Mutating a nanobody against a phage gp6-like head-tail connector protein

The surface that this nanobody covered on the gp6-like head-tail connector protein from Aquitalea consisted of helices and adjoining loops, with aromatic and aliphatic side chains lying among polar and charged ones. All structures and binding effects described here were computed, and none was measured in an experiment.

Target sequence: MAAILMLDEIKQQCRIEPDQTEEDDLLQQMEAAAVRACEDKIGGPLLHTPRQLVLSRWPLQGFLLLPTPNAFQVDRVEILQQGVMQEWTSWSARAEPESNALYLYCRQAWPLVDQDSDAIRIRYQAGLAASGEGVPEAVRQWLRFRVATYYQYREQFVSGNVANLGTALVDSLLHAYQFQEVVL

Starting nanobody sequence: QVQLQESGGGLVQPGGSLTLSCAASGYTFSKYAMGWFRQAPGKENEGVAAILSNGSSTTYADSVKGRFTISRDNAKDTVYLRMNSLKPEDTAIYYCASLELIDGGDFKVKYWGQGTQVTVSS

The two are predicted to dock like this:
Amino acid sequence: MAAILMLDEIKQQCRIEPDQTEEDDLLQQMEAAAVRACEDKIGGPLLHTPRQLVLSRWPLQGFLLLPTPNAFQVDRVEILQQGVMQEWTSWSARAEPESNALYLYCRQAWPLVDQDSDAIRIRYQAGLAASGEGVPEAVRQWLRFRVATYYQYREQFVSGNVANLGTALVDSLLHAYQFQEVVL
Amino acid sequence: QVQLQESGGGLVQPGGSLTLSCAASGYTFSKYAMGWFRQAPGKENEGVAAILSNGSSTTYADSVKGRFTISRDNAKDTVYLRMNSLKPEDTAIYYCASLELIDGGDFKVKYWGQGTQVTVSS
Repeated sequence: MAAILMLDEIKQQCRIEPDQTEEDDLLQQMEAAAVRACEDKIGGPLLHTPRQLVLSRWPLQGFLLLPTPNAFQVDRVEILQQGVMQEWTSWSARAEPESNALYLYCRQAWPLVDQDSDAIRIRYQAGLAASGEGVPEAVRQWLRFRVATYYQYREQFVSGNVANLGTALVDSLLHAYQFQEVVL
Repeated sequence: QVQLQESGGGLVQPGGSLTLSCAASGYTFSKYAMGWFRQAPGKENEGVAAILSNGSSTTYADSVKGRFTISRDNAKDTVYLRMNSLKPEDTAIYYCASLELIDGGDFKVKYWGQGTQVTVSS
């Protein structure tokens, strides 16, 4: 897995001398844990990652919300017809930047598919950036703060509820990259 | 008895500066992260800035980043918020808070301060 934060940047955040390497593996593990926590809170990947959605049927309405925040491109739609998976191309996709959503639309009507749990496969891309350097600065700041938190408090955890004002302060940096309800 | 006492609020013109202080007593200040929060009239309480216990790392709300600076002096058990380039939308009651780390690396407020009013108007 490509790291989002470089070790030098982590060391600067944690006030560790650049040439001190005794904790490099630990810092990389903490960075990986911070990235996983960030992706869990956003609901999607930070780096551009291919995703697949498998459905047994189309929705009743003429559009389909892809289930990953910050999805940005549909690559391929395949459907099962008469026992054969075939590419289907009479679709369009539309991003809704304000909600961080990507919708798939049929141009005329959804095609008929065989009755199968895997009748529809949609391959799409989701994520915030092609590389760690391209990840938005607010998210990078969140990650740096989380790694520093792990480093400084690694023996000092207390149980508690997740939803509270202290959590909201730090997590406000991630708000722009989560699914949003659309305001009319 | 745990006590967080804010000071330094007041009236200031747009573009002006203020520094808030929060003096802590009754607990081991240096073991806890600290945060500043604010509540504007008719609005929800929002986080402004946080700082880890040794002062090594800080974070800020997007609306104040580049204008506000949080710092702490563990020898004086005090946390500060330096506010520059103040705007009318920064008008609020400002609270300091002691933050307790919970499982997974998130924080909760353990102790609240009393609040200090900051008013930015011409």

Residues are numbered sequentially along each chain, without an antibody numbering scheme. Every mutation was in the nanobody, and each trial was built on and compared with the incumbent, the best design up to that point.

Trial 1. Together, p.Thr59His and p.Asp103His were predicted to diminish binding greatly. In CDR2, Thr59 had hydrogen-bonded to target Gln141 and lain against Phe145, while Asp103 in CDR3 had bonded to target Val158 and Ser159. The rings may have been too bulky, but the variant could not be placed reliably, so the starting design stayed.

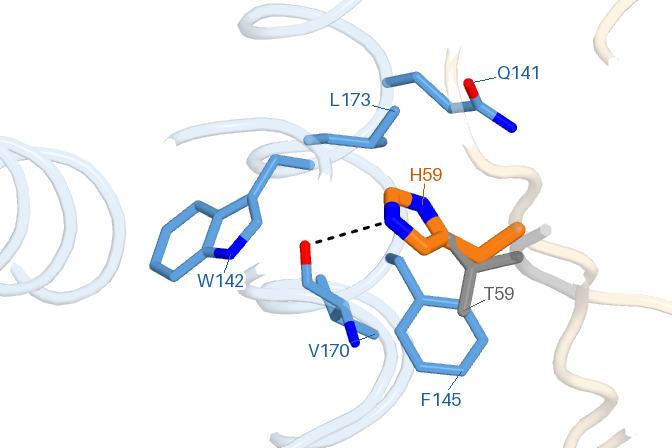
The p.Thr59His site near target Gln141 and Phe145, with the old side chain gray, the new one orange and target residues blue. Here and below, any dashes link polar atoms that lie close in one sampled model; the text goes by what most predictions agree on, which may be fewer bonds.

Trial 2. Combining p.Leu52Met with p.Ile102His was expected to reduce affinity sharply. Leu52 in CDR2 had nestled against target Phe145, Ala148 and Tyr153, and Ile102 in CDR3 had touched target Gly160. Flexible methionine might have filled that hydrophobic patch less well, although no dependable complex emerged to separate the two effects.

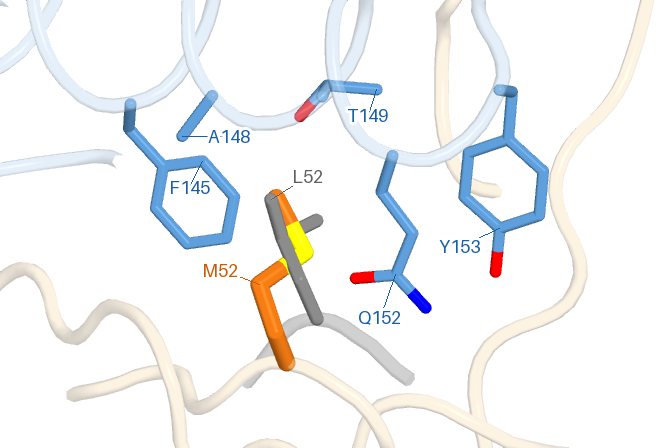
The p.Leu52Met site with target Phe145, Ala148 and Tyr153.

Trial 3. The CDR2 pair p.Asn54Tyr and p.Ser57Thr was predicted to diminish binding. Asn54 had hydrogen-bonded to target Gln152, and Ser57 to target Gln13. Larger side chains could have disturbed these short polar links, but the variant's position on the target was uncertain.

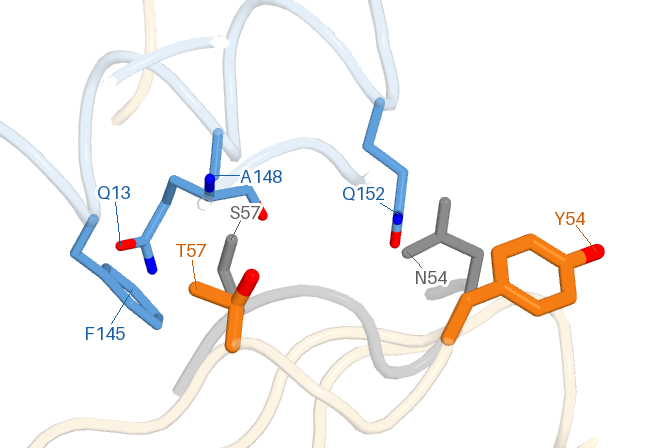
The p.Ser57Thr and p.Asn54Tyr sites with target Gln13 and Gln152.

Trial 4. With p.Ala50Tyr and p.Leu101Val, the design was expected to gain greatly in affinity. Ala50 in CDR2 had reached only target Leu169, whereas tyrosine lay against Gly166, Leu169 and Val170 and hydrogen-bonded to the Gly166 backbone. In CDR3, Val101 kept leucine's contacts with target Thr149, Tyr153 and Phe157, plus its backbone bond to Val158. The new contacts suggested that tyrosine filled unused space, though neither mutation was tested alone. Both entered the incumbent.

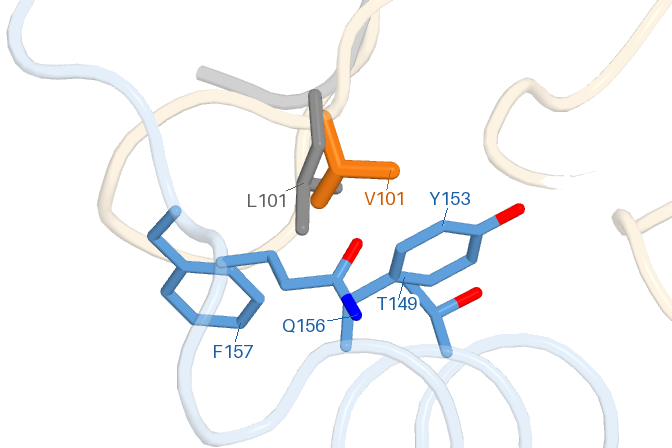
The p.Leu101Val site with target Thr149, Tyr153 and Phe157.

Trial 5. Introducing p.Tyr50Glu and p.Glu100Leu was expected to reduce affinity. Glu50 bonded to the backbone of target Leu169 and Val170 but lost tyrosine's hold on Gly166, and Leu100 in CDR3 touched target Val158 just as glutamate had. Trading a ring for a charge beside hydrophobic side chains plausibly cost more than the new bonds repaid.

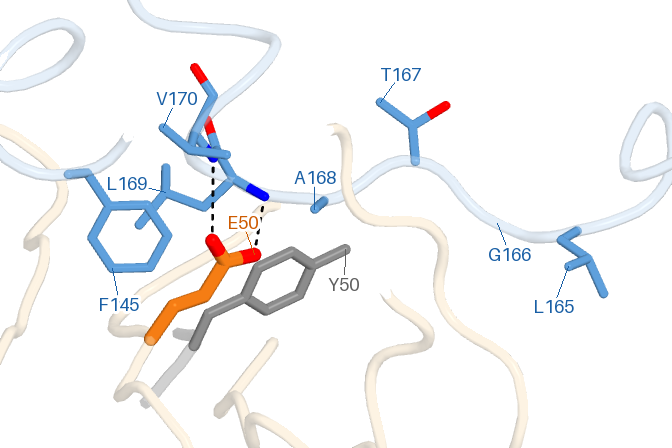
The p.Tyr50Glu site with target Gly166, Leu169 and Val170.

Trial 6. The mutations p.Ser53Leu and p.Gly104Leu were predicted to diminish binding severely. Ser53 in CDR2 had hydrogen-bonded to target Gln152 and Tyr153, and the Gly104 backbone in CDR3 to target Arg146 and Tyr150. No trustworthy arrangement was found, but leucine lacks serine's hydroxyl and needs far more room than glycine.

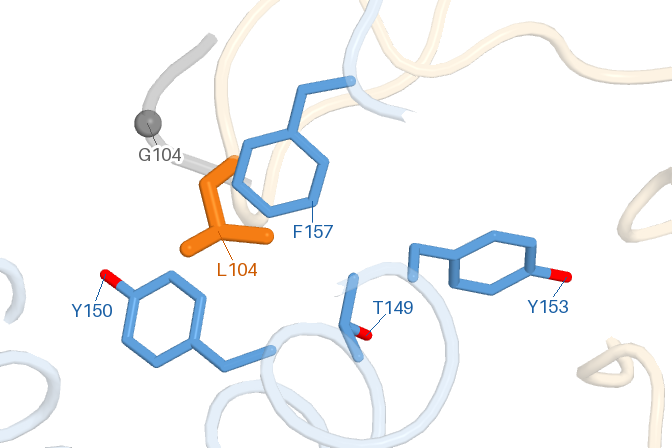
The p.Gly104Leu variant laid onto the earlier design's pose, with target Tyr150, Tyr153 and Phe157.

Trial 7. Pairing p.Tyr50Asp with p.Asp103Thr was expected to reduce affinity greatly. Short, charged aspartate was unlikely to cover target Gly166, Leu169 and Val170 as tyrosine had, and branched threonine might have strained the backbone bond from binder position 103 to target Val158. Without a reliable complex, both ideas remained conjecture.

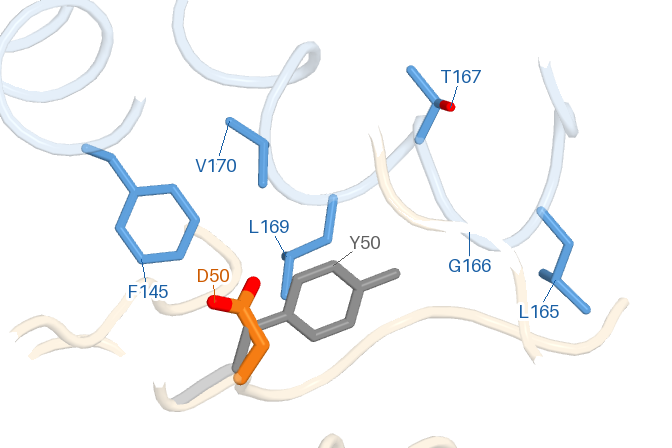
The p.Tyr50Asp variant laid onto the earlier design's pose, with target Gly166, Leu169 and Val170.

Trial 8. On its own, p.Thr59Val was predicted to boost binding. By then, binder Thr59 lay against target Phe145 and Leu169 without its original hydrogen bond. Valine, similar in shape but with a methyl in place of the hydroxyl, kept both contacts and added target Leu173. A fully nonpolar side chain apparently suited this greasy patch better, and it was carried forward.

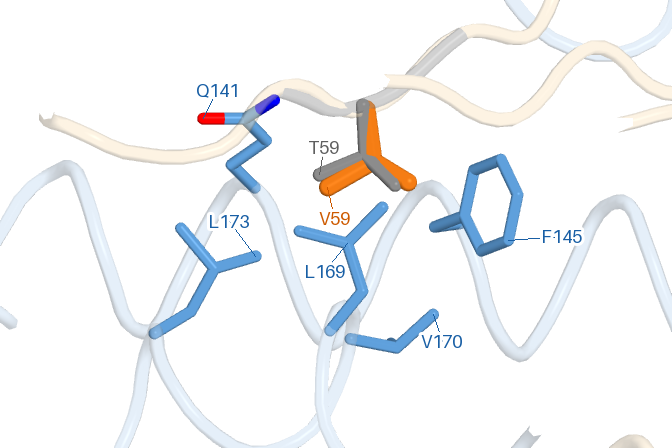
The p.Thr59Val site with target Phe145, Leu169 and Leu173.

Trial 9. In CDR2, p.Asn54Asp and p.Ser56Lys were together expected to enhance affinity. Asp54 gained a side-chain hydrogen bond to target Gln152 while losing a backbone bond to Arg15. Lys56 rested against target Arg15, to which serine had hydrogen-bonded. Aspartate's new bond may have helped, but these mixed changes did not clearly explain the gain. Both mutations joined the incumbent.

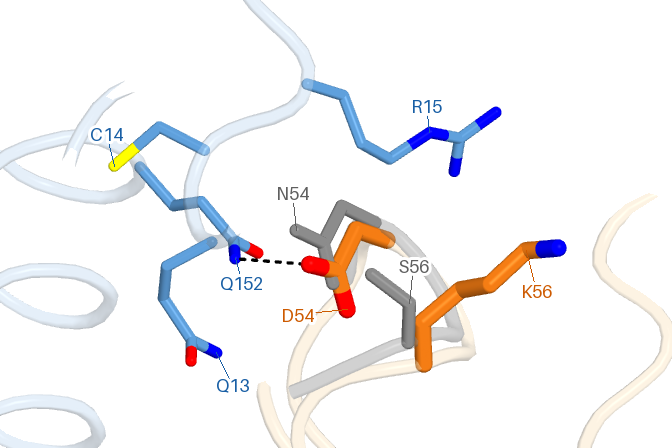
The p.Asn54Asp and p.Ser56Lys sites with target Arg15 and Gln152.

Trial 10. Adding p.Asp54Tyr and p.Phe107Asp was predicted to diminish binding drastically. Tyr54 still touched target Gln152 but no longer bonded to it. In CDR3, Asp107 gave up phenylalanine's contacts with target Phe145, Thr149 and Val170 for hydrogen bonds along Gly166, Thr167 and Ala168. The nanobody shifted, and its Tyr50 lost the bond to target Gly166. The new polar links seemed a poor exchange for hydrophobic packing.

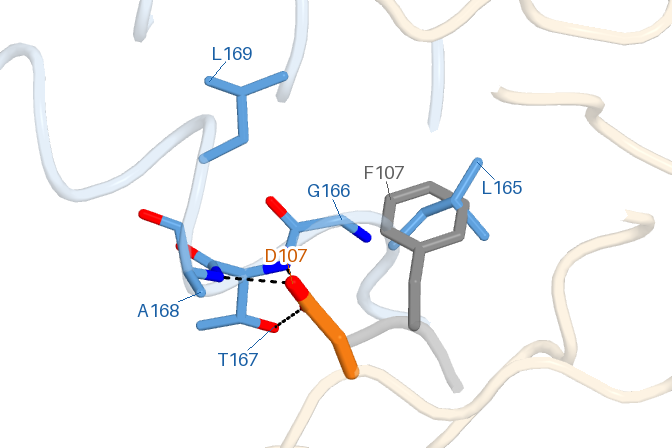
The p.Phe107Asp site with target Gly166, Thr167 and Ala168, the old binder laid onto the new pose.

Trial 11. The single mutation p.Leu52Phe was expected to reduce affinity steeply. Binder Leu52 had been surrounded by target Phe145, Ala148, Thr149, Gln152 and Tyr153, and the variant found no convincing fit. With methionine also appearing in a losing pair, this pocket seemed to need leucine's shape as well as its hydrophobicity.

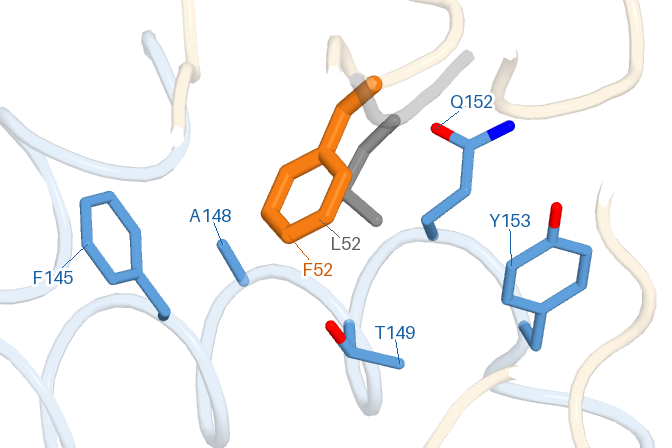
The p.Leu52Phe site with target Phe145, Ala148, Thr149, Gln152 and Tyr153.

Trial 12. A design carrying p.Tyr50Met and p.Glu100Tyr was predicted to bind more weakly. Met50 touched target Phe145, Gly166 and Val170 but lost Leu169 and the hydrogen bond to Gly166, while Tyr100 merely kept the contact with target Val158. This suggested that nonpolar bulk alone could not replace tyrosine at binder position 50, although the two effects were not separated.

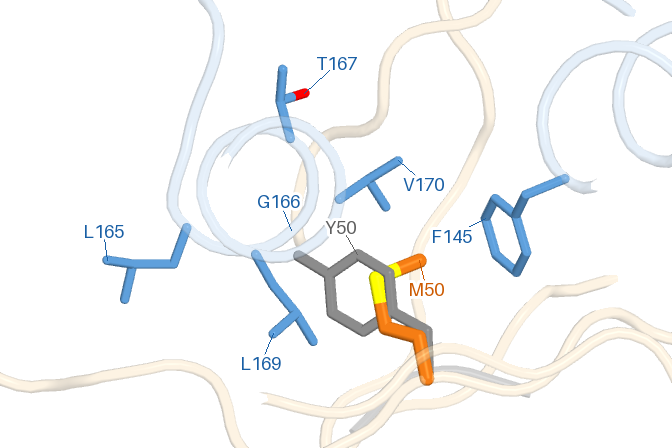
The p.Tyr50Met site with target Phe145, Gly166, Leu169 and Val170.

Trial 13. By itself, p.Val101Ile was predicted to diminish binding greatly. Isoleucine still met target Thr149 and Tyr153 but lost both the Phe157 contact and the backbone bond to Val158. Leucine and valine had each preserved these, so size alone was not the explanation. Isoleucine's combination of length and branching near the backbone may have pushed CDR3 away from the target loop.

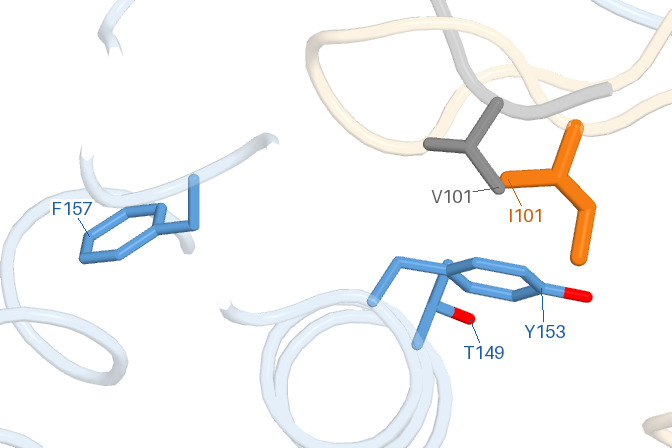
The p.Val101Ile site with target Thr149, Tyr153 and Phe157.

Trial 14. The reversion p.Val59Thr, made with p.Gly105Leu, was expected to reduce affinity heavily, and it yielded no credible complex. Threonine returned a hydroxyl to the patch of target Phe145, Leu169 and Val170, though earlier designs had accommodated it. Gly105 in CDR3 had only grazed target Arg146, Thr149, Tyr150 and Phe157, so leucine may have crowded a narrow gap.

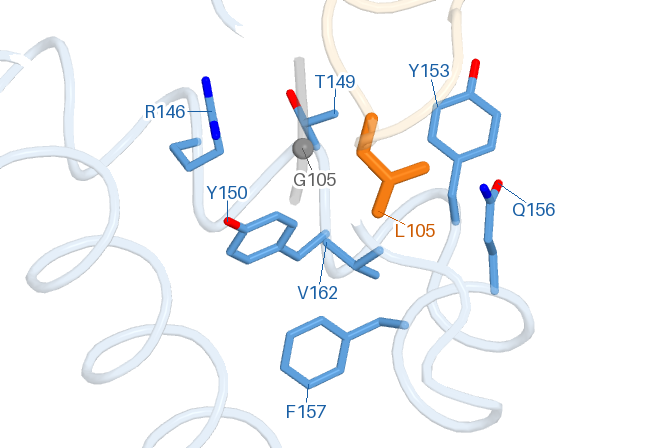
The p.Gly105Leu site with target Arg146, Thr149, Tyr150 and Phe157.

Trial 15. Jointly, p.Ser57Leu and p.Ile102Thr were predicted to diminish binding. Leu57 kept target Phe145 and reached Arg144 but forfeited serine's hydrogen bond to Gln13, while Thr102 touched target Val162 as isoleucine had. Binder Leu52 also lost contact with target Ala148 and Gln152, hinting that CDR2 was less well seated.

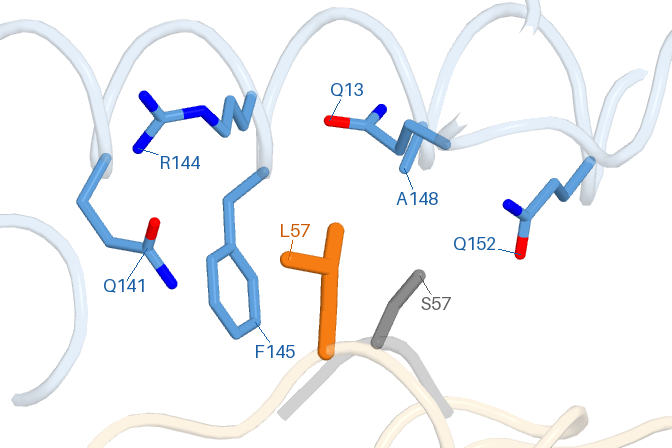
The p.Ser57Leu site with target Gln13, Arg144 and Phe145.

The best design overall was the incumbent from trial 9, carrying p.Ala50Tyr, p.Asn54Asp, p.Ser56Lys, p.Thr59Val and p.Leu101Val. Its interface was modelled with confidence, and it was expected to bind far better than the starting nanobody.

Final nanobody sequence: QVQLQESGGGLVQPGGSLTLSCAASGYTFSKYAMGWFRQAPGKENEGVAYILSDGKSTVYADSVKGRFTISRDNAKDTVYLRMNSLKPEDTAIYYCASLEVIDGGDFKVKYWGQGTQVTVSS

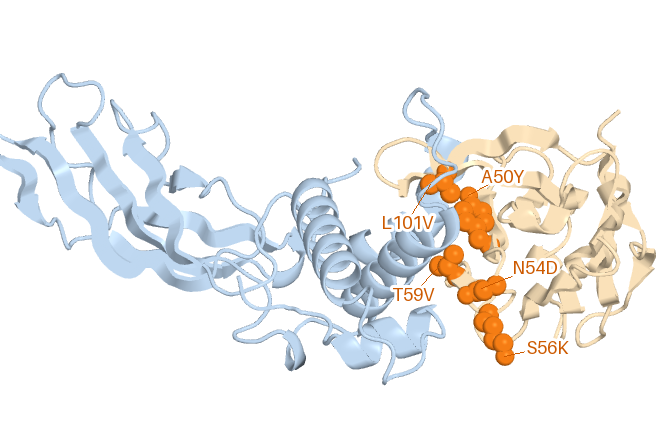
The whole final complex, with the target pale blue, the binder pale orange and side chains that differ from the start as orange spheres.

The predictions favored a closely fitted hydrophobic center, with binder Leu52, Val59 and Phe107 gathered around target Phe145. They also favored a tyrosine at binder position 50, covering target Leu169 and Val170 while bonding to the Gly166 backbone. Binder Val101 met target Tyr153 and Phe157 and, like Asp103, paired backbones with Val158. Around this center, the preferred designs kept small polar side chains at binder positions 53, 54 and 57 for target Tyr153, Gln152 and Gln13, and retained the salt bridges from binder Asp106 to target Lys41 and Arg146.

The clearest mutations to avoid were phenylalanine at binder position 52 and isoleucine at 101, each tested alone. Less certainly, because they came in pairs, the predictions also disfavored acids at binder positions 50 and 107, bulky replacements for the small polar residues of CDR2, and leucine in place of the CDR3 glycines at 104 and 105.